Interviewer: The target is the hydrogenase maturation nickel metallochaperone HypA from a Rhodospirillaceae bacterium: MHEVSLCESILKILEKKAQEDGFSQVVKVQLTVGEYSGACQESMAFCFPMVAKGTLAEGAELEFQSVEGTDLRVSKLEVG

The starting antibody Fv, numbered sequentially along each chain, is: VH: EVQLVESGGGLVQPKGSLKLSCAASGFTFSNDWMNWVRQAPGKGLEWVARISSKSQNYVTYYADSVKDRFTISRDDSQSMLYLQMNNLKTEDTAMYYCVRELFDYWGQGTSVTVSS VL: DIQMTQSPASLSASVGETVTITCRASGNIDKLLAWFQQKQGKSPQLLVYNANKLEDGVPSRFSGSGSGTQYSLKINSLQPEDFGSYYCQHLSETLVTFGGGTKLEIK

Predicted complex (target, then binder):
């Protein structure tokens, strides 16, 4: 599933940021999602909890900010 | 320590109604989709209903066997999940479990018996 | 809707044996499959999620495998505490489907 791979990539970004900034838990992730990014927000919201289980992002809320274009990035992070 | 505690089960006659409750604690309840699963005596597991999280706008889904008779709902301010069961049938006799989104935590169940 | 066919329906084995329980999906479920153990009189407990990932606290003698439409739960070196019922489960965006169950009895 395409969205599973996207969610795994997001987790790698979160893990790298956690190493750099010294946090160990993520509570909320806001994604900026371009309409031409190829991401389906509903499928990502379904997949993310399963992919995040057992990681620093377990139980984290996933929130979307829709934009024009192809952008797909982590735009805001709440840590615990 | 995630806890899910069901209540409201009991003995009810066919065509009667019953409302089940589930008190949740130990996690951010509003972030999770929630489920009801049932198990008739000596039988397997049957999913009944689910309701999506706050961020997904509380959309509900039902098994065909209960559609139009059961209503799942939630109150995030009290961390409560509900199942309103109307027009009950003998085949609704089961243990009813409250289960969180990834099915990693289950309550101990509340027993419903539909019998004349 | 995806249908889950679990086999066998019942199984008897001795302590120390290795057993395998299987689930077949009517269509590709992309490893969105879990395995549950239910001991008599208790709530089900998650063993394996995402087809092959072991839940914390579950003994390593349990393992899940499979892809596409066919999945298996393997229990190596069966212990007395492993008897009970086992269920596979598929989780989609809208629906949840359980297999029919496998009752594991220790001979």
């Amino acid at each position: 599933m395409h969205e599973v791979s996207l969610c795994e990539s997001i987790l790698k970004i979160l893990e790298k940021k956690a190493q750099e900034d010294g946090f160990s838990q993520v509570v909320k992730v806001q994604l900026t999602v371009g309409e031409y990014s190829g991401a389906c927000q509903e499928s990502m919201a379904f997949c993310f909890p399963m992919v995040a289980k057992g990681t620093l992002a377990e139980g984290a809320e996933l929130e979307f900010q829709s934009v024009e274009g192809t952008d797909l990035r982590v735009s805001k992070l709440e840590v615990g | 320590e995630v806890q899910l505690v069901e209540s409201g089960g009991g003995l009810v006659q066919p065509k009667g109604s019953l409302k089940l409750s589930c008190a949740a604690s130990g996690f951010t309840f509003s972030n999770d989709w929630m489920n009801w699963v049932r198990q008739a005596p000596g039988k397997g597991l049957e999913w009944v209903a689910r309701i999506s999280s706050k961020s997904q706008n509380y959309v509900t889904y039902y098994a065909d066997s209960v559609k139009d008779r059961f209503t799942i709902s939630r109150d995030d301010s009290q961390s409560m999940l509900y199942l309103q069961m109307n027009n009950l049938k003998t085949e609704d006799t089961a243990m009813y479990y409250c289960v969180r989104e990834l099915f990693d935590y289950w309550g101990q169940g509340t027993s419903v018996t539909v019998s004349s | 809707d995806i249908q889950m066919t679990q086999s066998p329906a019942s199984l008897s084995a001795s302590v120390g044996e290795t057993v395998t329980i299987t689930c077949r999906a009517s269509g590709n479920i992309d490893k969105l499959l879990a395995w549950f153990q239910q001991k008599q009189g208790k709530s089900p407990q998650l063993l394996v999620y995402n087809a092959n990932k072991l839940e914390d606290g579950v003994p390593s003698r349990f393992s899940g495998s499979g892809s596409g439409t066919q999945y298996s739960l393997k229990i190596n070196s069966l212990q007395p505490e492993d008897f009970g019922s086992y269920y596979c489960q598929h989780l989609s965006e809208t629906l949840v489907t359980f297999g029919g169950g496998t009752k594991l009895e220790i001979k």

Designer: Every structure and outcome here is a prediction, and none comes from a binding measurement.

Interviewer: What happens with light-chain Glu55→Leu, in CDR-L2?

Designer: Predicted affinity falls sharply, so the starting design remains the baseline. Glu55 forms a salt bridge with target Lys53, which leucine cannot do. The candidate cannot be placed reliably on the target, so blaming the lost charge pair is an inference.

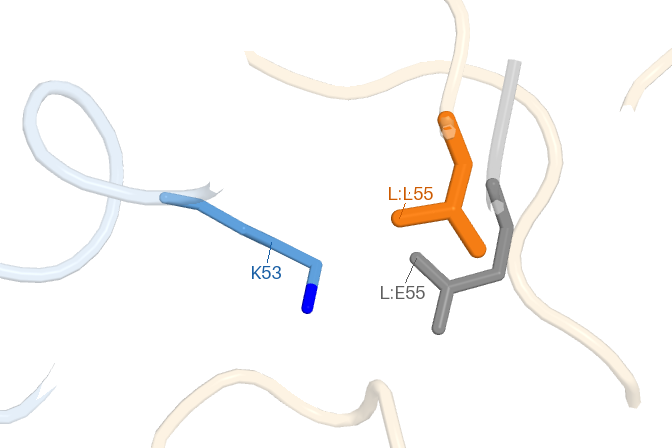
Light-chain Glu55→Leu beside target Lys53, with the old side chain gray, the new one orange and the target blue. Dashes in these pictures mark polar contacts in a single prediction; the discussion ignores those that don't recur across predictions.

Interviewer: And heavy-chain Asn31→Asp in CDR-H1, with light-chain Tyr49→Glu in the framework?

Designer: That candidate ranks far worse and is dropped. In the baseline, Asn31 only grazes target Gly59, while Tyr49 lies against target Lys53. The new arrangement is uncertain. Losing the aromatic ring may cost more than an acid near the lysine repays, but either edit could be responsible.

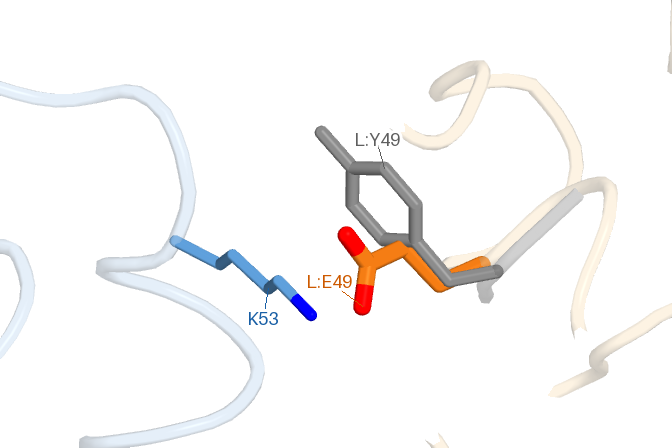
Light-chain Tyr49→Glu beside target Lys53.

Interviewer: What about heavy-chain Leu102→Phe in CDR-H3, plus light-chain Ser92→Asn in CDR-L3?

Designer: It ranks worse, and the baseline stands. Leu102 sits against target Pro49, Met50 and Lys53, whereas Ser92 hardly reaches target Phe46. Phenylalanine may be too bulky for the leucine's place, though there is no dependable model of this complex to confirm it.

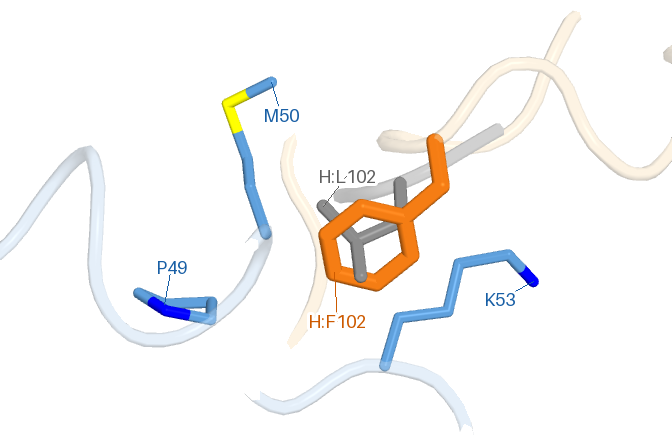
Heavy-chain Leu102→Phe with target Pro49, Met50 and Lys53.

Interviewer: How does heavy-chain Asn31→Lys fare alongside light-chain Glu93→Ile, in CDR-L3?

Designer: Predicted affinity rises, and both edits enter the baseline. Glu93 hydrogen-bonds to target Ser43 and touches Phe46; isoleucine gives up that bond and rests against target Glu42 and Phe46. Heavy-chain Trp33 and Arg50 also gain contact with Phe46. Position 31 merely trades a faint touch on target Gly59 for one on Glu61. Better burial of the Phe46 ring is a plausible cause, but neither edit can take sole credit.

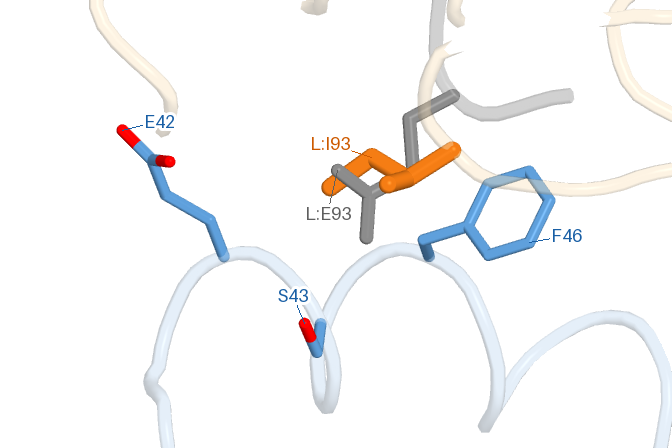
Light-chain Glu93→Ile with target Glu42, Ser43 and Phe46.

Interviewer: What does light-chain Leu32→Met do in CDR-L1?

Designer: The ranking is essentially unchanged, so leucine stays. It touches target Met1, Val4 and Met50, and methionine keeps Val4 and Met50. Either hydrophobic side chain seems to suit this patch.

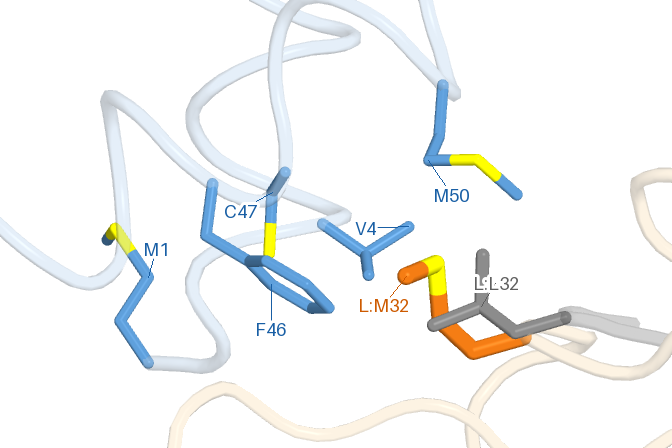
Light-chain Leu32→Met among target Met1, Val4, Phe46, Cys47 and Met50.

Interviewer: And the charge reversal heavy-chain Glu101→Lys, in CDR-H3?

Designer: Predicted affinity holds about level, and the edit is not kept. Both side chains lie against target Pro49. Lysine adds packing with target Phe46 and hydrogen bonds to the backbone of Ala45 and Phe46, while heavy-chain Leu102 loses target Lys53. The gains and the loss may cancel.

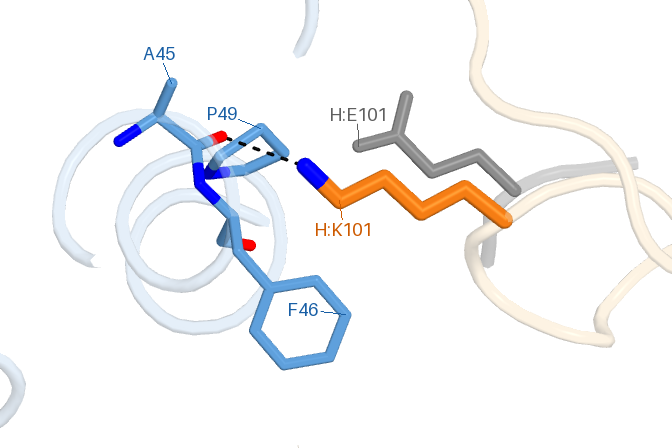
Heavy-chain Glu101→Lys with target Ala45, Phe46 and Pro49.

Interviewer: Suppose heavy-chain Arg50→Glu in CDR-H2 comes with light-chain Asp30→Tyr in CDR-L1?

Designer: Predicted affinity falls steeply, and neither is adopted. In the baseline, Arg50 leans on target Phe46 and Asp30 hydrogen-bonds to the backbone of target Met1. Glutamate is generally a poorer partner for an aromatic face, and tyrosine may not preserve that bond. With no trustworthy placement for the candidate, both explanations remain guesses.

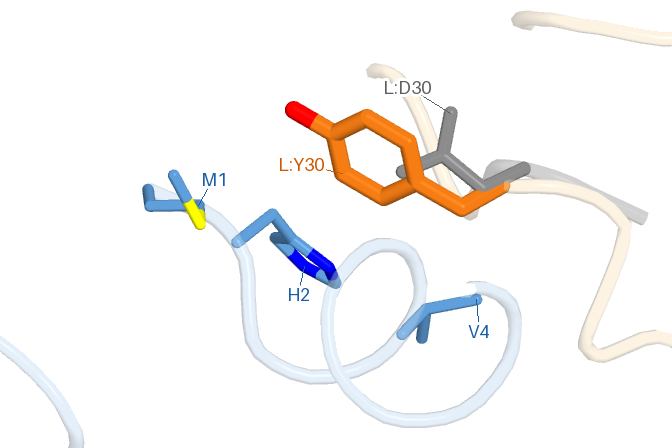
Light-chain Asp30→Tyr near target Met1, His2 and Val4.

Interviewer: How about light-chain Leu91→Val, in CDR-L3?

Designer: This candidate ranks better and becomes the baseline. Valine touches target Phe46 and Met50, as leucine does. Elsewhere, heavy-chain Gln56 loses target Ala45 and heavy-chain Glu101 loses target Pro49. The contacts do not explain the gain, though a smaller hydrophobic side chain may fit more comfortably.

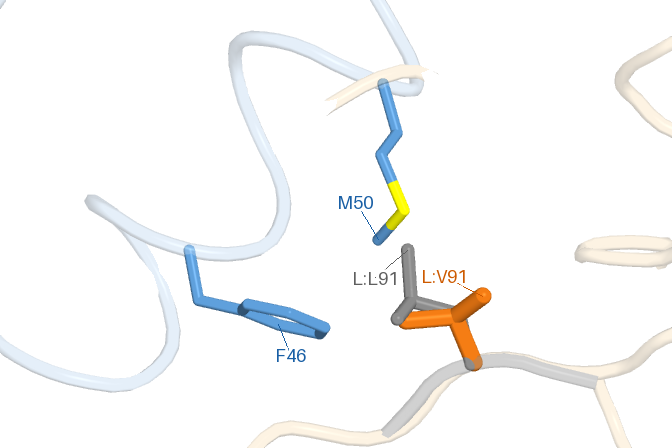
Light-chain Leu91→Val with target Phe46 and Met50.

Interviewer: And light-chain Val96→Thr, in the same loop?

Designer: Predicted affinity rises, so threonine joins the baseline. Neither residue has a lasting contact with the target. However, heavy-chain Lys31 gains a salt bridge with target Glu61, and heavy-chain Gln56 and Glu101 recover target Ala45 and Pro49, while heavy-chain Leu102 loses target Lys53. The effect appears indirect: a polar group of similar shape may alter how the loops settle.

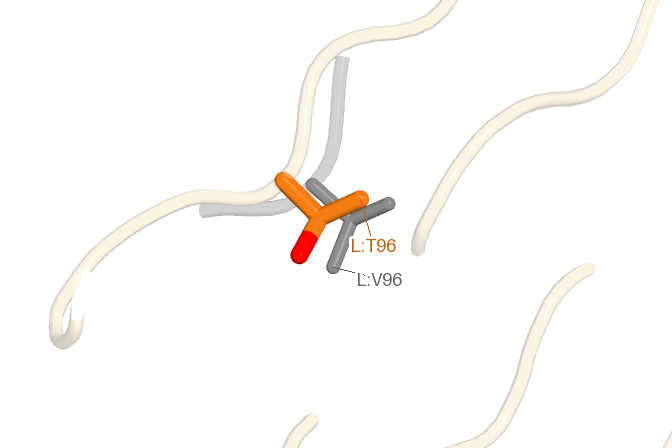
Light-chain Val96→Thr, with no target residue near enough to draw.

Interviewer: What comes of heavy-chain Asp32→Asn in CDR-H1, together with light-chain Ile93→Arg?

Designer: The pair ranks worse and is set aside. Neither residue at position 32 steadily engages the target. Arginine keeps isoleucine's contacts with target Glu42 and Phe46 and adds a hydrogen bond to Ser43, and heavy-chain Leu102 regains target Lys53. Partly burying a charge may outweigh those additions, although the heavy-chain edit could also matter.

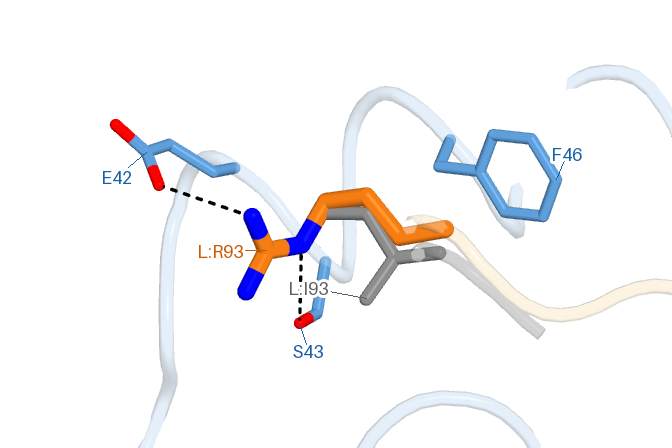
Light-chain Ile93→Arg with target Glu42, Ser43 and Phe46.

Interviewer: What about heavy-chain Trp33→Glu, in CDR-H1?

Designer: Predicted affinity falls, so tryptophan stays. Its broad ring spans target Glu42, Ala45 and Phe46, while glutamate reaches only Phe46. Light-chain Leu32 picks up target Met50, apparently too little compensation. The likely costs are lost coverage of the helix and an acid placed near target Glu42.

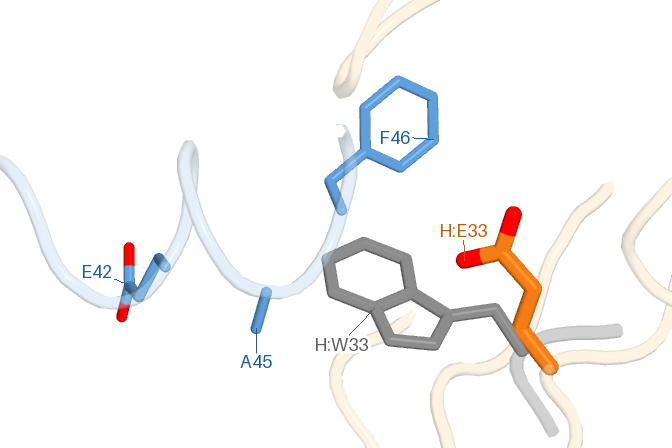
Heavy-chain Trp33→Glu with target Glu42, Ala45 and Phe46.

Interviewer: And heavy-chain Ser52→Ala in CDR-H2, with light-chain Ile93→Glu?

Designer: It ranks worse, leaving the baseline intact. Position 52 makes no persistent target contact either way. The restored glutamate still touches target Glu42 and Phe46, and adds packing and hydrogen bonds with Ser43, including its backbone. As with arginine, extra hydrogen bonding accompanies a poorer result, suggesting a nonpolar preference, though position 93 never changes alone.

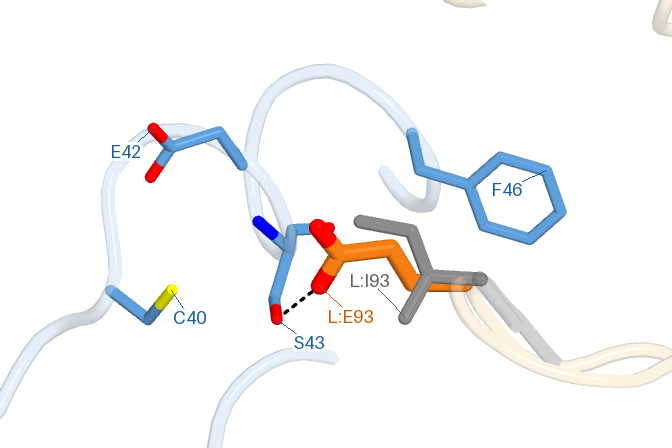
Light-chain Ile93→Glu with target Cys40, Glu42, Ser43 and Phe46.

Interviewer: How does heavy-chain Lys31→Arg compare?

Designer: It ranks about the same, and lysine is retained. The salt bridge with target Glu61 gives way to packing against that residue and a hydrogen bond to the backbone of target Gly59. The two arrangements seem roughly equivalent.

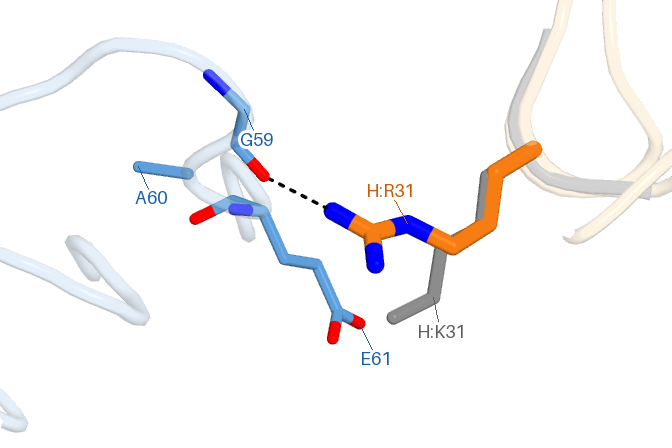
Heavy-chain Lys31→Arg with target Gly59, Ala60 and Glu61.

Interviewer: What of heavy-chain Leu102→Ile combined with light-chain Val91→Ile?

Designer: Predicted affinity falls, and both are discarded. Position 102 still meets target Pro49 and Met50, and position 91 still meets target Phe46 and Met50, so the contacts offer no explanation. Altered branching at 102 or added bulk at 91 may fit less well.

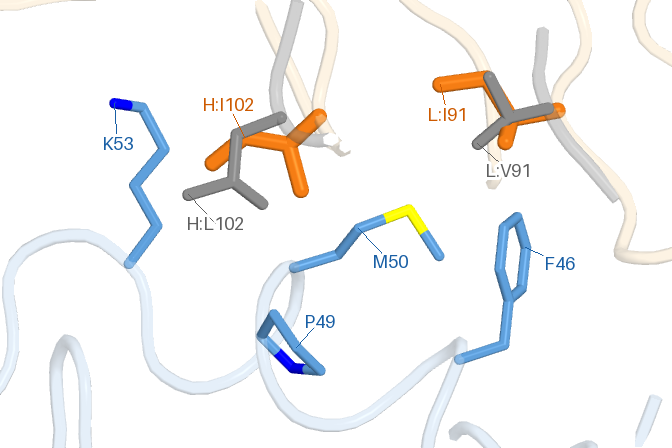
Heavy-chain Leu102→Ile and light-chain Val91→Ile with target Phe46, Pro49, Met50 and Lys53.

Interviewer: And heavy-chain Leu102→Asp with light-chain Asn50→Tyr, in CDR-L2?

Designer: That candidate ranks far worse and is not carried forward. Aspartate abandons target Pro49 and Met50 and only brushes Lys53. Tyrosine replaces asparagine's hydrogen bond to the target Met50 backbone with one to Glu8, and lies against target Val4 and Val51. Light-chain Asp30 and Leu32 gain target Val4 and Met50 respectively, but heavy-chain Lys31 loses its salt bridge. Disrupting the fit around Met50 probably outweighs the new contacts, with each edit's share unknown.

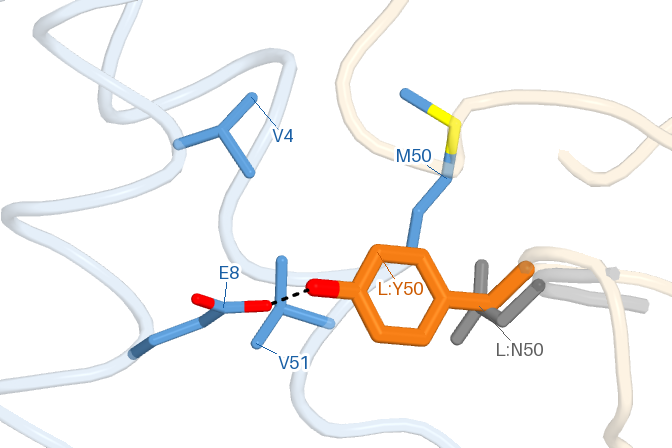
Light-chain Asn50→Tyr with target Val4, Glu8, Met50 and Val51.

Interviewer: Which design comes out best overall?

Designer: The one carrying heavy-chain Asn31→Lys and light-chain Leu91→Val, Glu93→Ile and Val96→Thr. It ranks far better than the start, and its interface is predicted with moderate confidence: VH: EVQLVESGGGLVQPKGSLKLSCAASGFTFSKDWMNWVRQAPGKGLEWVARISSKSQNYVTYYADSVKDRFTISRDDSQSMLYLQMNNLKTEDTAMYYCVRELFDYWGQGTSVTVSS VL: DIQMTQSPASLSASVGETVTITCRASGNIDKLLAWFQQKQGKSPQLLVYNANKLEDGVPSRFSGSGSGTQYSLKINSLQPEDFGSYYCQHVSITLTTFGGGTKLEIK

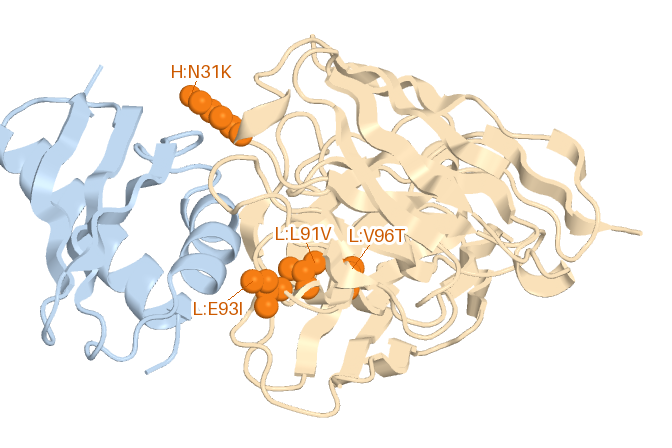
The whole final complex, with the target pale blue, the binder pale orange and the changed side chains as orange spheres.

Interviewer: So what does this target want from a binder?

Designer: The predictions favor close, largely nonpolar cover for its helical patch of Phe46, Pro49 and Met50. That means a broad aromatic at heavy-chain 33, leucine at heavy-chain 102, a compact valine at light-chain 91 and probably isoleucine at light-chain 93, with heavy-chain Arg50 also flanking Phe46.

Around that core, they favor an acid at light-chain 55 and probably tyrosine at light-chain 49 for target Lys53, with either lysine or arginine at heavy-chain 31 near target Glu61. Light-chain Asn50 and heavy-chain Tyr61 supply hydrogen bonds to the target's Met50 backbone and Glu42 respectively, and light-chain Thr96 seems to help indirectly.

They argue against removing the acid that pairs with Lys53 or replacing aromatic and hydrophobic contacts with charged side chains and, more tentatively, against adding bulk at heavy-chain 102 or light-chain 91. Extra hydrogen bonds alone do not reliably raise predicted affinity.